Mutating an antibody Fv against a glutaredoxin-like protein

The starting design is an antibody Fv that straddles a helix, loop and strand of a glutaredoxin-like protein from Ustilaginales. Nothing was measured: all structures and binding effects come from computer prediction.

Target: MRLTQSLLNAVRSASKPAQLMLYTGTDCQLCDVMKIEIQKVALTHPIQLSTYNIRDDSLPDVQHWRRRYQYDIPVLHLDGNGRF

Starting design: VH: EVKLHQSGAELVNPGASVKISCKAPGYTPSSYLIEWVKQRPGHGLEWIGEIWAGFDLINYNEKFKDKATFTADTSSNTAYMQLSSLTSDDSAVYYCAKLAYMYWGQGTTVTVSS VL: DIELTQSPSSMYASLGERVTITCKASQDISNYVNWFQQKPGKSPKTLIYHTNKLKDGVPSRFSGSGSGQDYSLIISSLEFEDMGIYYCLQAKKRPLTFGGGTKLELK

The predicted pose of the binder on its target:
């Protein structure tokens, strides 16, 4: 299963536009791969993307999300639903 | 519905620069993707490039890499395209678009005087 | 660059007629195709995204099909408001490229 195809399958069932939250971190190469895959989909499917950098100490509540995802980024939520 | 509002028409001299704005009112995520498109009379549509603010991602069509410069201000939901060293070939309608081209701006007509 | 050859470049059609507009790519574009309609003096409007997905609010007489290098926009029964110029776009590979357009006029 290709990452792009999995994302395409997920967004076709979402409300319009699909609401995505990408949990990322500074200096995260896997996060950069996920950004590229999202970009491929975003040109032919309407998506609304937000990002949250769990390595940015200036963000409110960052310790909660860092504790939750620091070993798992990139993590993608679709319409508030689980990891992708 | 999100509507993209572009800055008004420009009449400019050859060799000058122009900066076109593209604003999306309403709610704004921390990132958004804007496509820029050129349309000349009697010619089709040409992709100039794209900026994905918040992703630090800018892609230019090689044809326009020395002509167009993209910037964005995410706090105001505004993307910008600057066109430099203008010639008569740059006279066109310029569009911005977002969300897989579901929303297009109204177009900005640029006319380069002789 | 991926070249899109759109056919026909212009056509006349009668109300109620089935209209087919084609878009042929110089290489596989893997269903990364959008279709737009542009009325005179207006911005383009998206009809179909990702080969065959109908944008909300677009009449069901519009449909899209295709795979690989060959794609089509179909209007099952032409209406007066369908006059305008139609474009395809491939989004498989940078630079993104548009077809040359198809002008559709009432016969």
């Amino acid at each position: 299963m290709r990452l792009t195809q999995s994302l395409l399958n997920a967004v076709r069932s979402a409300s319009k536009p699909a609401q995505l939250m990408l949990y990322t971190g500074t200096d995260c190469q896997l996060c950069d791969v996920m950004k590229i895959e999202i970009q491929k989909v975003a040109l032919t499917h309407p998506i609304q993307l937000s990002t949250y950098n769990i390595r940015d100490d200036s963000l409110p509540d960052v310790q909660h999300w860092r504790r939750r995802y620091q070993y798992d980024i990139p993590v993608l939520h679709l319409d508030g639903n689980g990891r992708f | 519905e999100v509507k993209l509002h572009q800055s008004g028409a420009e009449l400019v001299n050859p060799g000058a620069s122009v900066k076109i704005s593209c604003k999306a009112p309403g709610y704004t995520p921390s990132s958004y993707l804007i496509e820029w498109v050129k349309q000349r009379p009697g010619h089709g549509l040409e992709w100039i490039g794209e900026i994905w603010a918040g992703f630090d991602l800018i892609n230019y069509n090689e044809k326009f890499k020395d002509k167009a410069t993209f910037t964005a201000d995410t706090s105001s939901n505004t993307a910008y395209m600057q066109l430099s060293s203008l010639t008569s070939d740059d006279s066109a309608v310029y569009y911005c678009a977002k969300l897989a081209y579901m929303y297009w701006g109204q177009g900005t007509t640029v006319t380069v005087s002789s | 660059d991926i070249e899109l050859t759109q056919s026909p470049s212009s056509m006349y059609a009668s109300l109620g007629e089935r209209v087919t507009i084609t878009c042929k790519a110089s290489q596989d574009i893997s269903n990364y195709v959008n279709w737009f309609q542009q009325k005179p003096g207006k911005s383009p409007k998206t009809l179909i995204y990702h080969t065959n997905k109908l944008k909300d609010g677009v009449p069901s007489r519009f449909s899209g099909s295709g795979s690989g290098q060959d794609y089509s926009l179909i209007i099952s029964s032409l209406e007066f408001e369908d006059m305008g110029i139609y474009y395809c776009l491939q989004a498989k590979k940078r630079p993104l490229t548009f077809g040359g357009g198809t002008k559709l006029e009432l016969k």

H: and L: mark the binder's heavy and light chains, each numbered sequentially; unprefixed residues are the target's. The heavy chain covers the helix around Gln39 and the strand from Ile47 to Thr51, while the light chain surrounds Leu43 to Pro46. Each mutant is made from, and compared with, the template, the best design so far.

Say we engineer H:Leu57→Gln and H:Met102→Phe into the binder. Gain, loss, or no real change in binding?

Prediction: A large loss. The leucine rests against Gln39 and the methionine against Pro46, but the mutant has no reliable placement. Added polarity at the first site or rigid bulk at the second may be responsible.

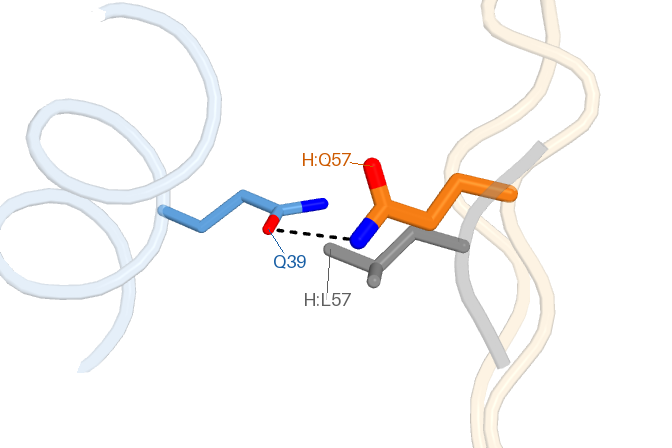
H:Leu57→Gln beside Gln39, with the old side chain gray, the new orange and the target's residues blue. Dashes in these pictures mark polar contacts in a single prediction; the text follows the consensus of the predictions, so the two can differ.

If you try L:Tyr49→Ser and L:His50→Leu, what outcome would you anticipate?

Prediction: Essentially no change, so the template stays. Serine gives up the tyrosine's contacts with Thr44, His45 and Pro46; leucine touches Thr44 but cannot hydrogen-bond to it. The binder shifts, bringing H:Leu33 against Ala42 and Leu43, which may compensate.

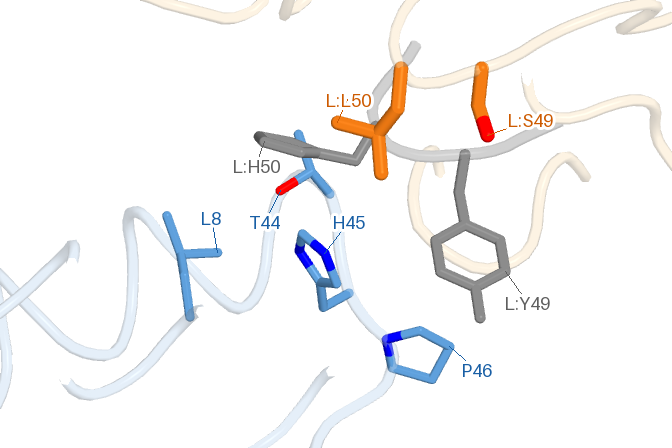
L:Tyr49→Ser and L:His50→Leu near Thr44, His45 and Pro46.

Is the mutant with H:Phe55→Ile and H:Ala100→Val better, worse, or the same?

Prediction: Far worse, with no dependable pose. The phenylalanine spans Leu22, Lys35, Leu49 and Thr51, a reach isoleucine may lack. The alanine nestles against Thr44 to Pro46, where branched valine could be crowded.

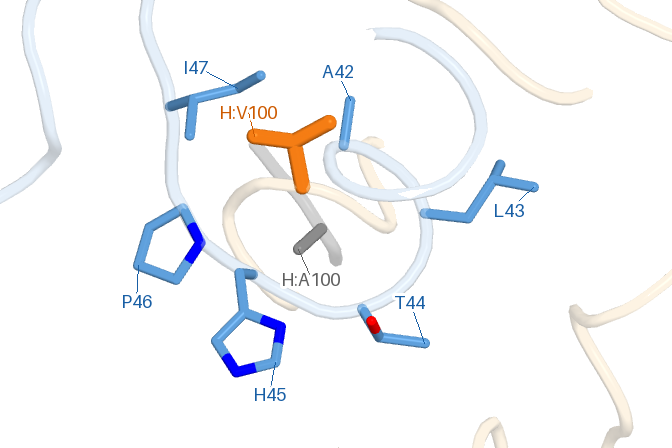
H:Ala100→Val beside Thr44, His45 and Pro46.

Do H:Tyr27→Ile and L:Asn34→Ile make the association less stable?

Prediction: Yes, it becomes less stable, and its geometry uncertain. The tyrosine only grazes Gln48, whereas the asparagine hydrogen-bonds to the Leu43 backbone. Isoleucine's side chain cannot, which may matter more.

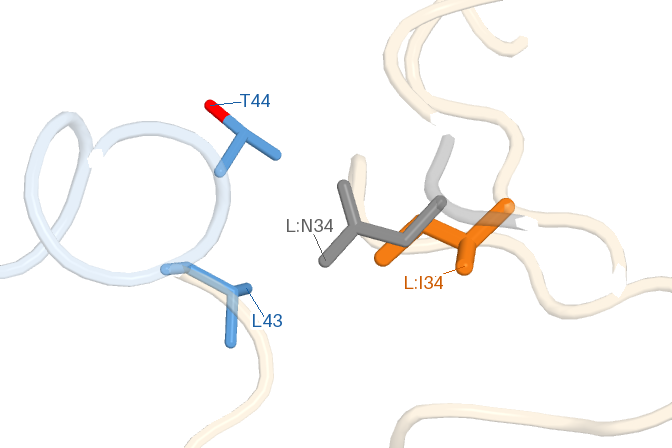
L:Asn34→Ile beside Leu43 and Thr44.

Say we introduce H:Ser31→Phe and H:Trp52→His. Gain, loss, or no real change?

Prediction: A loss, without a clear binding position. Phenylalanine puts bulk where serine hydrogen-bonds to the Leu49 backbone. Histidine, smaller and more polar than tryptophan, probably covers less of Ile38, Gln39, Ala42 and Leu49.

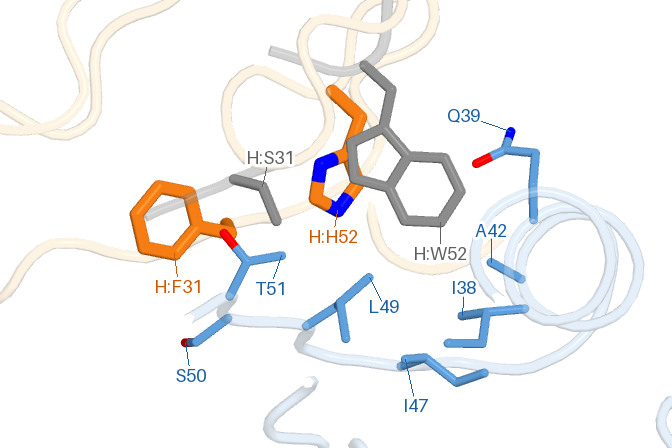
H:Ser31→Phe and H:Trp52→His near Gln39, Ala42 and Leu49.

What would you anticipate from H:Leu99→Gln with L:Tyr49→Phe?

Prediction: An improvement, and both enter the template. Glutamine keeps Pro46 and trades Ile47 for Pro17. The framework ring, now without its hydroxyl, leaves Thr44 and Pro46 for Ala14 while keeping His45, to which L:Lys53 gains a hydrogen bond. Reaching the target's N-terminal segment may outweigh hydrogen bonds lost at Gln39 and Thr51.

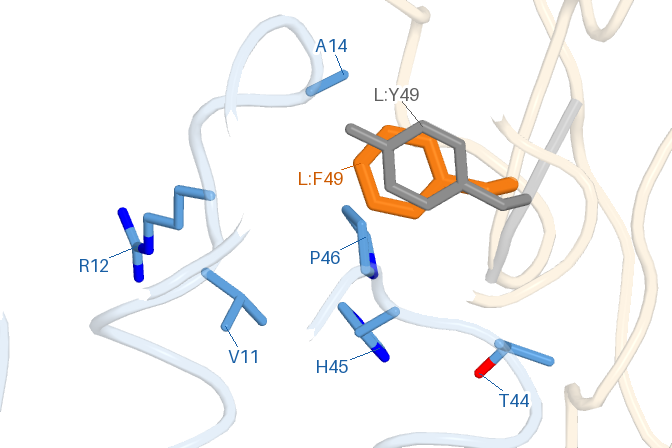
L:Tyr49→Phe near Ala14, Thr44, His45 and Pro46.

Is the mutant with H:Ser31→Thr, H:Tyr32→Asn and L:Lys53→Tyr better, worse, or the same?

Prediction: Worse. Threonine keeps the backbone bond with Leu49 and adds packing there. Asparagine, like the ring it replaces, only brushes the strand. The new tyrosine hydrogen-bonds to Arg12, whereas lysine bonds to His45. These contacts do not explain the decline.

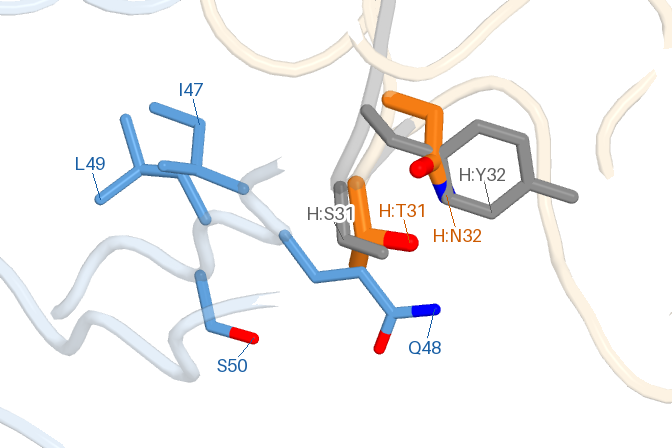
H:Ser31→Thr and H:Tyr32→Asn along Ile47 to Ser50.

Do H:Trp52→Tyr, H:Gln99→Leu and H:Met102→Asn destabilize the association?

Prediction: Yes, greatly, leaving no trustworthy pose. The template's tryptophan covers Gln39, Ala42, Ile47 and Leu49, while its glutamine and methionine both meet Pro46. A smaller ring and a short, polar asparagine may bury too little surface; the return to leucine could also contribute.

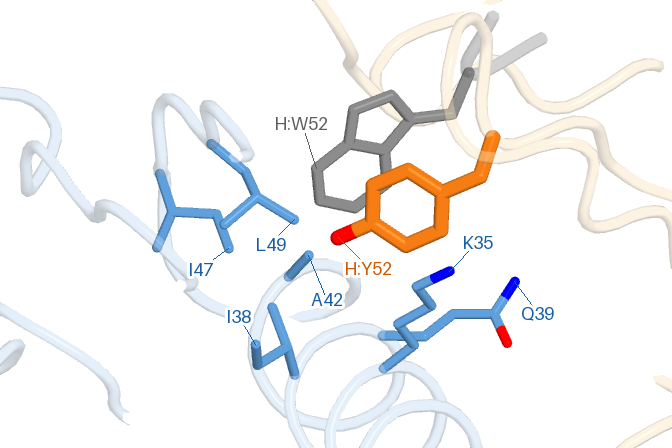
H:Trp52→Tyr near Gln39, Ala42, Ile47 and Leu49.

Say we make H:Phe55→Tyr and H:Tyr103→Asp. Gain, loss, or no real change?

Prediction: A loss, with the placement unresolved. The phenylalanine lies against Lys35, Ile38, Gln39 and Leu49, where a hydroxyl may be costly to bury. Aspartate adds charge at a position that only skims Ser15 and Pro17.

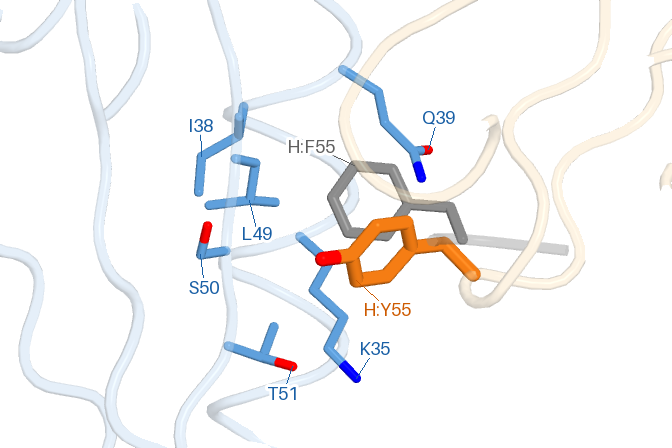
H:Phe55→Tyr near Lys35, Ile38, Gln39 and Leu49.

If you try H:Leu33→Phe and L:Ala91→Ser, what would you expect?

Prediction: An improvement; both are carried forward. Leucine hardly reaches Ala42, but phenylalanine presses against both Ala42 and Leu43. Serine keeps alanine's Leu43 contact and adds a hydrogen bond to its backbone. Together they plausibly grip the helix end more snugly.

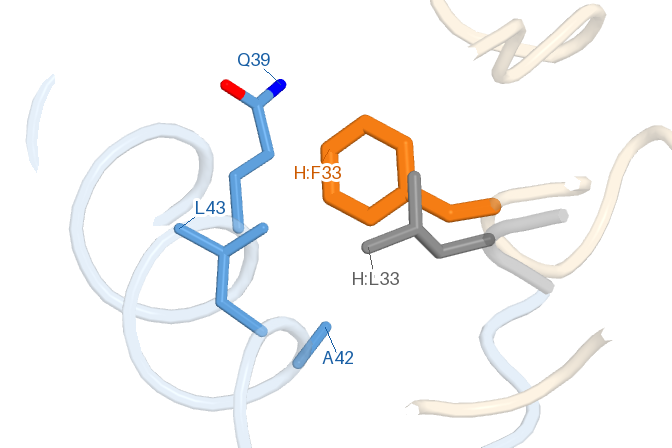
H:Leu33→Phe beside Gln39, Ala42 and Leu43.

Is the mutant with H:Ser31→Thr, H:Phe55→Leu and L:Lys53→Tyr better, worse, or the same?

Prediction: Far worse. Leucine retains Leu49 but loses the ring's contacts with Lys35 and Gln39. Threonine exchanges one hydrogen bond to Leu49 for packing, and tyrosine lies against Arg12 and His45 without lysine's bonds to them. Any of these losses could count.

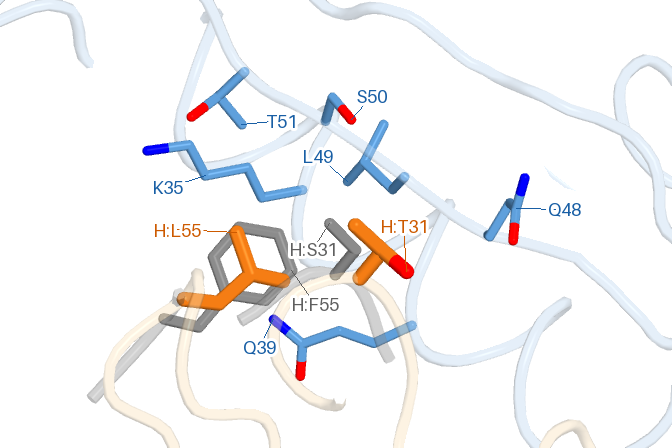
H:Ser31→Thr and H:Phe55→Leu near Lys35, Gln39 and Leu49.

Do H:Ser31→Thr, L:Lys53→Tyr and L:Lys55→Ala make the association less stable?

Prediction: No, it becomes more stable, and all three join the template. Threonine again adds Leu49 packing. Tyrosine keeps lysine's bond to the Arg12 backbone and spreads across Arg12, Lys16 and His45. Alanine replaces a lysine with no lasting contact, perhaps easing repulsion near Lys16. The first two mutations also appear in poorer mutants, so their partners seem to matter: here H:Phe55 and H:Tyr32 are intact and a positive charge is removed.

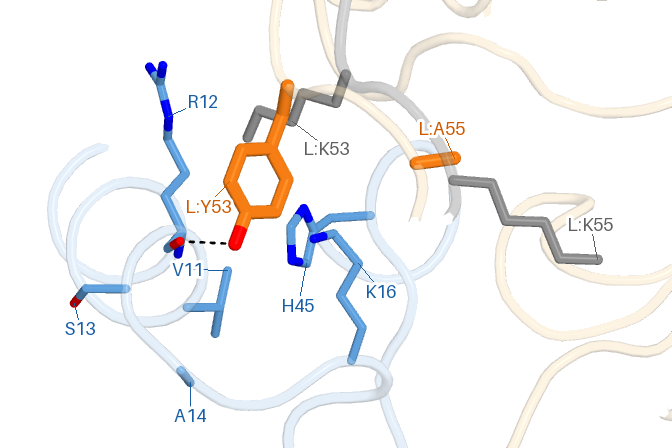
L:Lys53→Tyr and L:Lys55→Ala near Arg12, Lys16 and His45.

Say we build in L:Tyr32→Val and L:Ser91→Glu. Gain, loss, or no real change?

Prediction: A large loss, with no convincing pose. Valine may fall short of Thr44, which tyrosine touches. Glutamate brings length and charge against nonpolar Leu43, where small alanine and serine both fit.

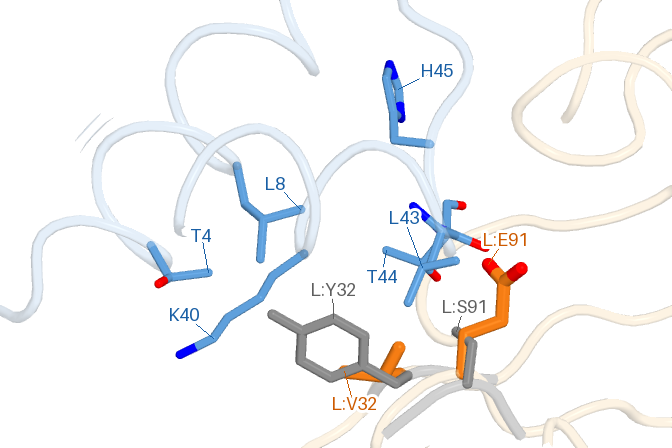
L:Tyr32→Val and L:Ser91→Glu near Leu43 and Thr44, overlaid on the template's pose.

What would you anticipate from H:Tyr32→Asn, H:Trp52→Phe and H:Phe55→Leu?

Prediction: A decline. Asparagine gains a hydrogen bond to the Ile47 backbone, and leucine keeps the ring's contacts except Thr51. The new phenylalanine, however, holds only Leu49, losing Gln39 and Ala42. Thinner coverage of the helix is a likely cost.

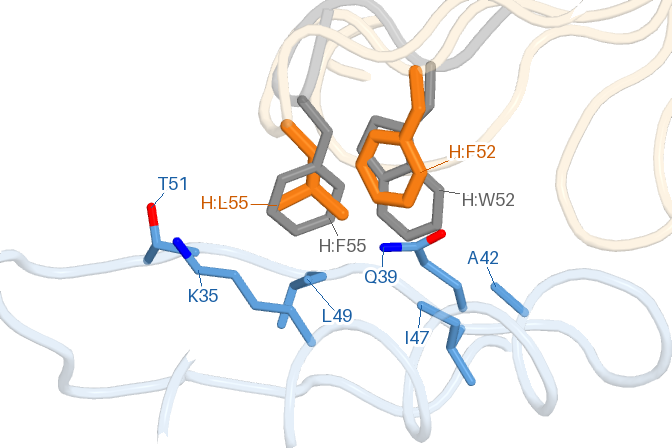
H:Trp52→Phe and H:Phe55→Leu near Gln39, Ala42, Leu49 and Thr51.

Is the mutant with H:Phe55→Leu, L:Phe49→Leu and L:Leu54→Val better, worse, or the same?

Prediction: Far worse. H:Leu55 reaches only Leu49, L:Leu49 abandons Lys16 and Pro46 for Thr44, and L:Val54 loses a backbone bond to Lys16. L:Asn34 also trades its Thr44 bonds for one to Leu43. Both ends of the interface appear to loosen.

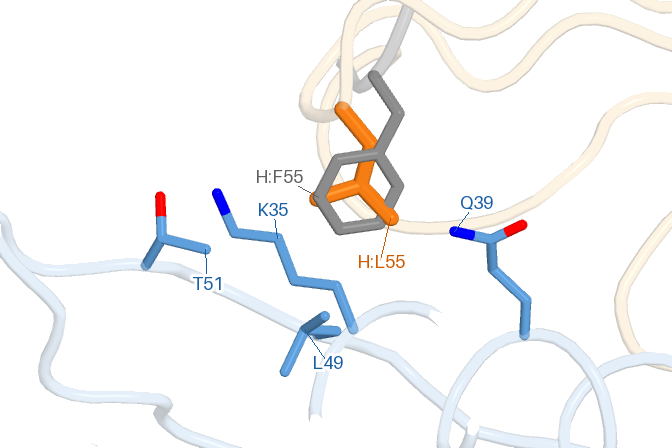
H:Phe55→Leu near Lys35, Gln39, Leu49 and Thr51.

The best design carries H:Ser31→Thr, H:Leu33→Phe, H:Leu99→Gln, L:Tyr49→Phe, L:Lys53→Tyr, L:Lys55→Ala and L:Ala91→Ser. It is predicted to bind far better than the start, with a confidently modelled interface.

Final design: VH: EVKLHQSGAELVNPGASVKISCKAPGYTPSTYFIEWVKQRPGHGLEWIGEIWAGFDLINYNEKFKDKATFTADTSSNTAYMQLSSLTSDDSAVYYCAKQAYMYWGQGTTVTVSS VL: DIELTQSPSSMYASLGERVTITCKASQDISNYVNWFQQKPGKSPKTLIFHTNYLADGVPSRFSGSGSGQDYSLIISSLEFEDMGIYYCLQSKKRPLTFGGGTKLELK

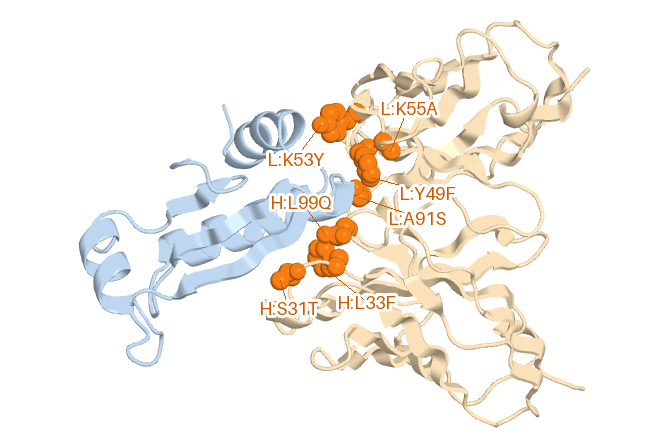
The final complex, target pale blue and binder pale orange, with changed side chains as orange spheres.

What does this target want from a binder?

Mutations always came in groups, so individual preferences are inferred. The predictions favor large aromatics over the helix and strand: H:Trp52 and H:Phe55 across Gln39 and Leu49, and H:Phe33 on Ala42 and Leu43. They favor small residues at H:Thr31, H:Ala100 and L:Ser91, hydrogen bonds from L:Asn34 to Thr44, and flexible H:Gln99 and H:Met102 between Pro17 and Pro46. Near Arg12 and Lys16, they favor the rings of L:Phe49 and L:Tyr53 and less positive charge, with L:Asp56 forming a salt bridge to Lys16. They argue against replacing H:Trp52 or H:Phe55, even with other aromatics, crowding the Thr44 to Pro46 turn, or placing charge against Leu43.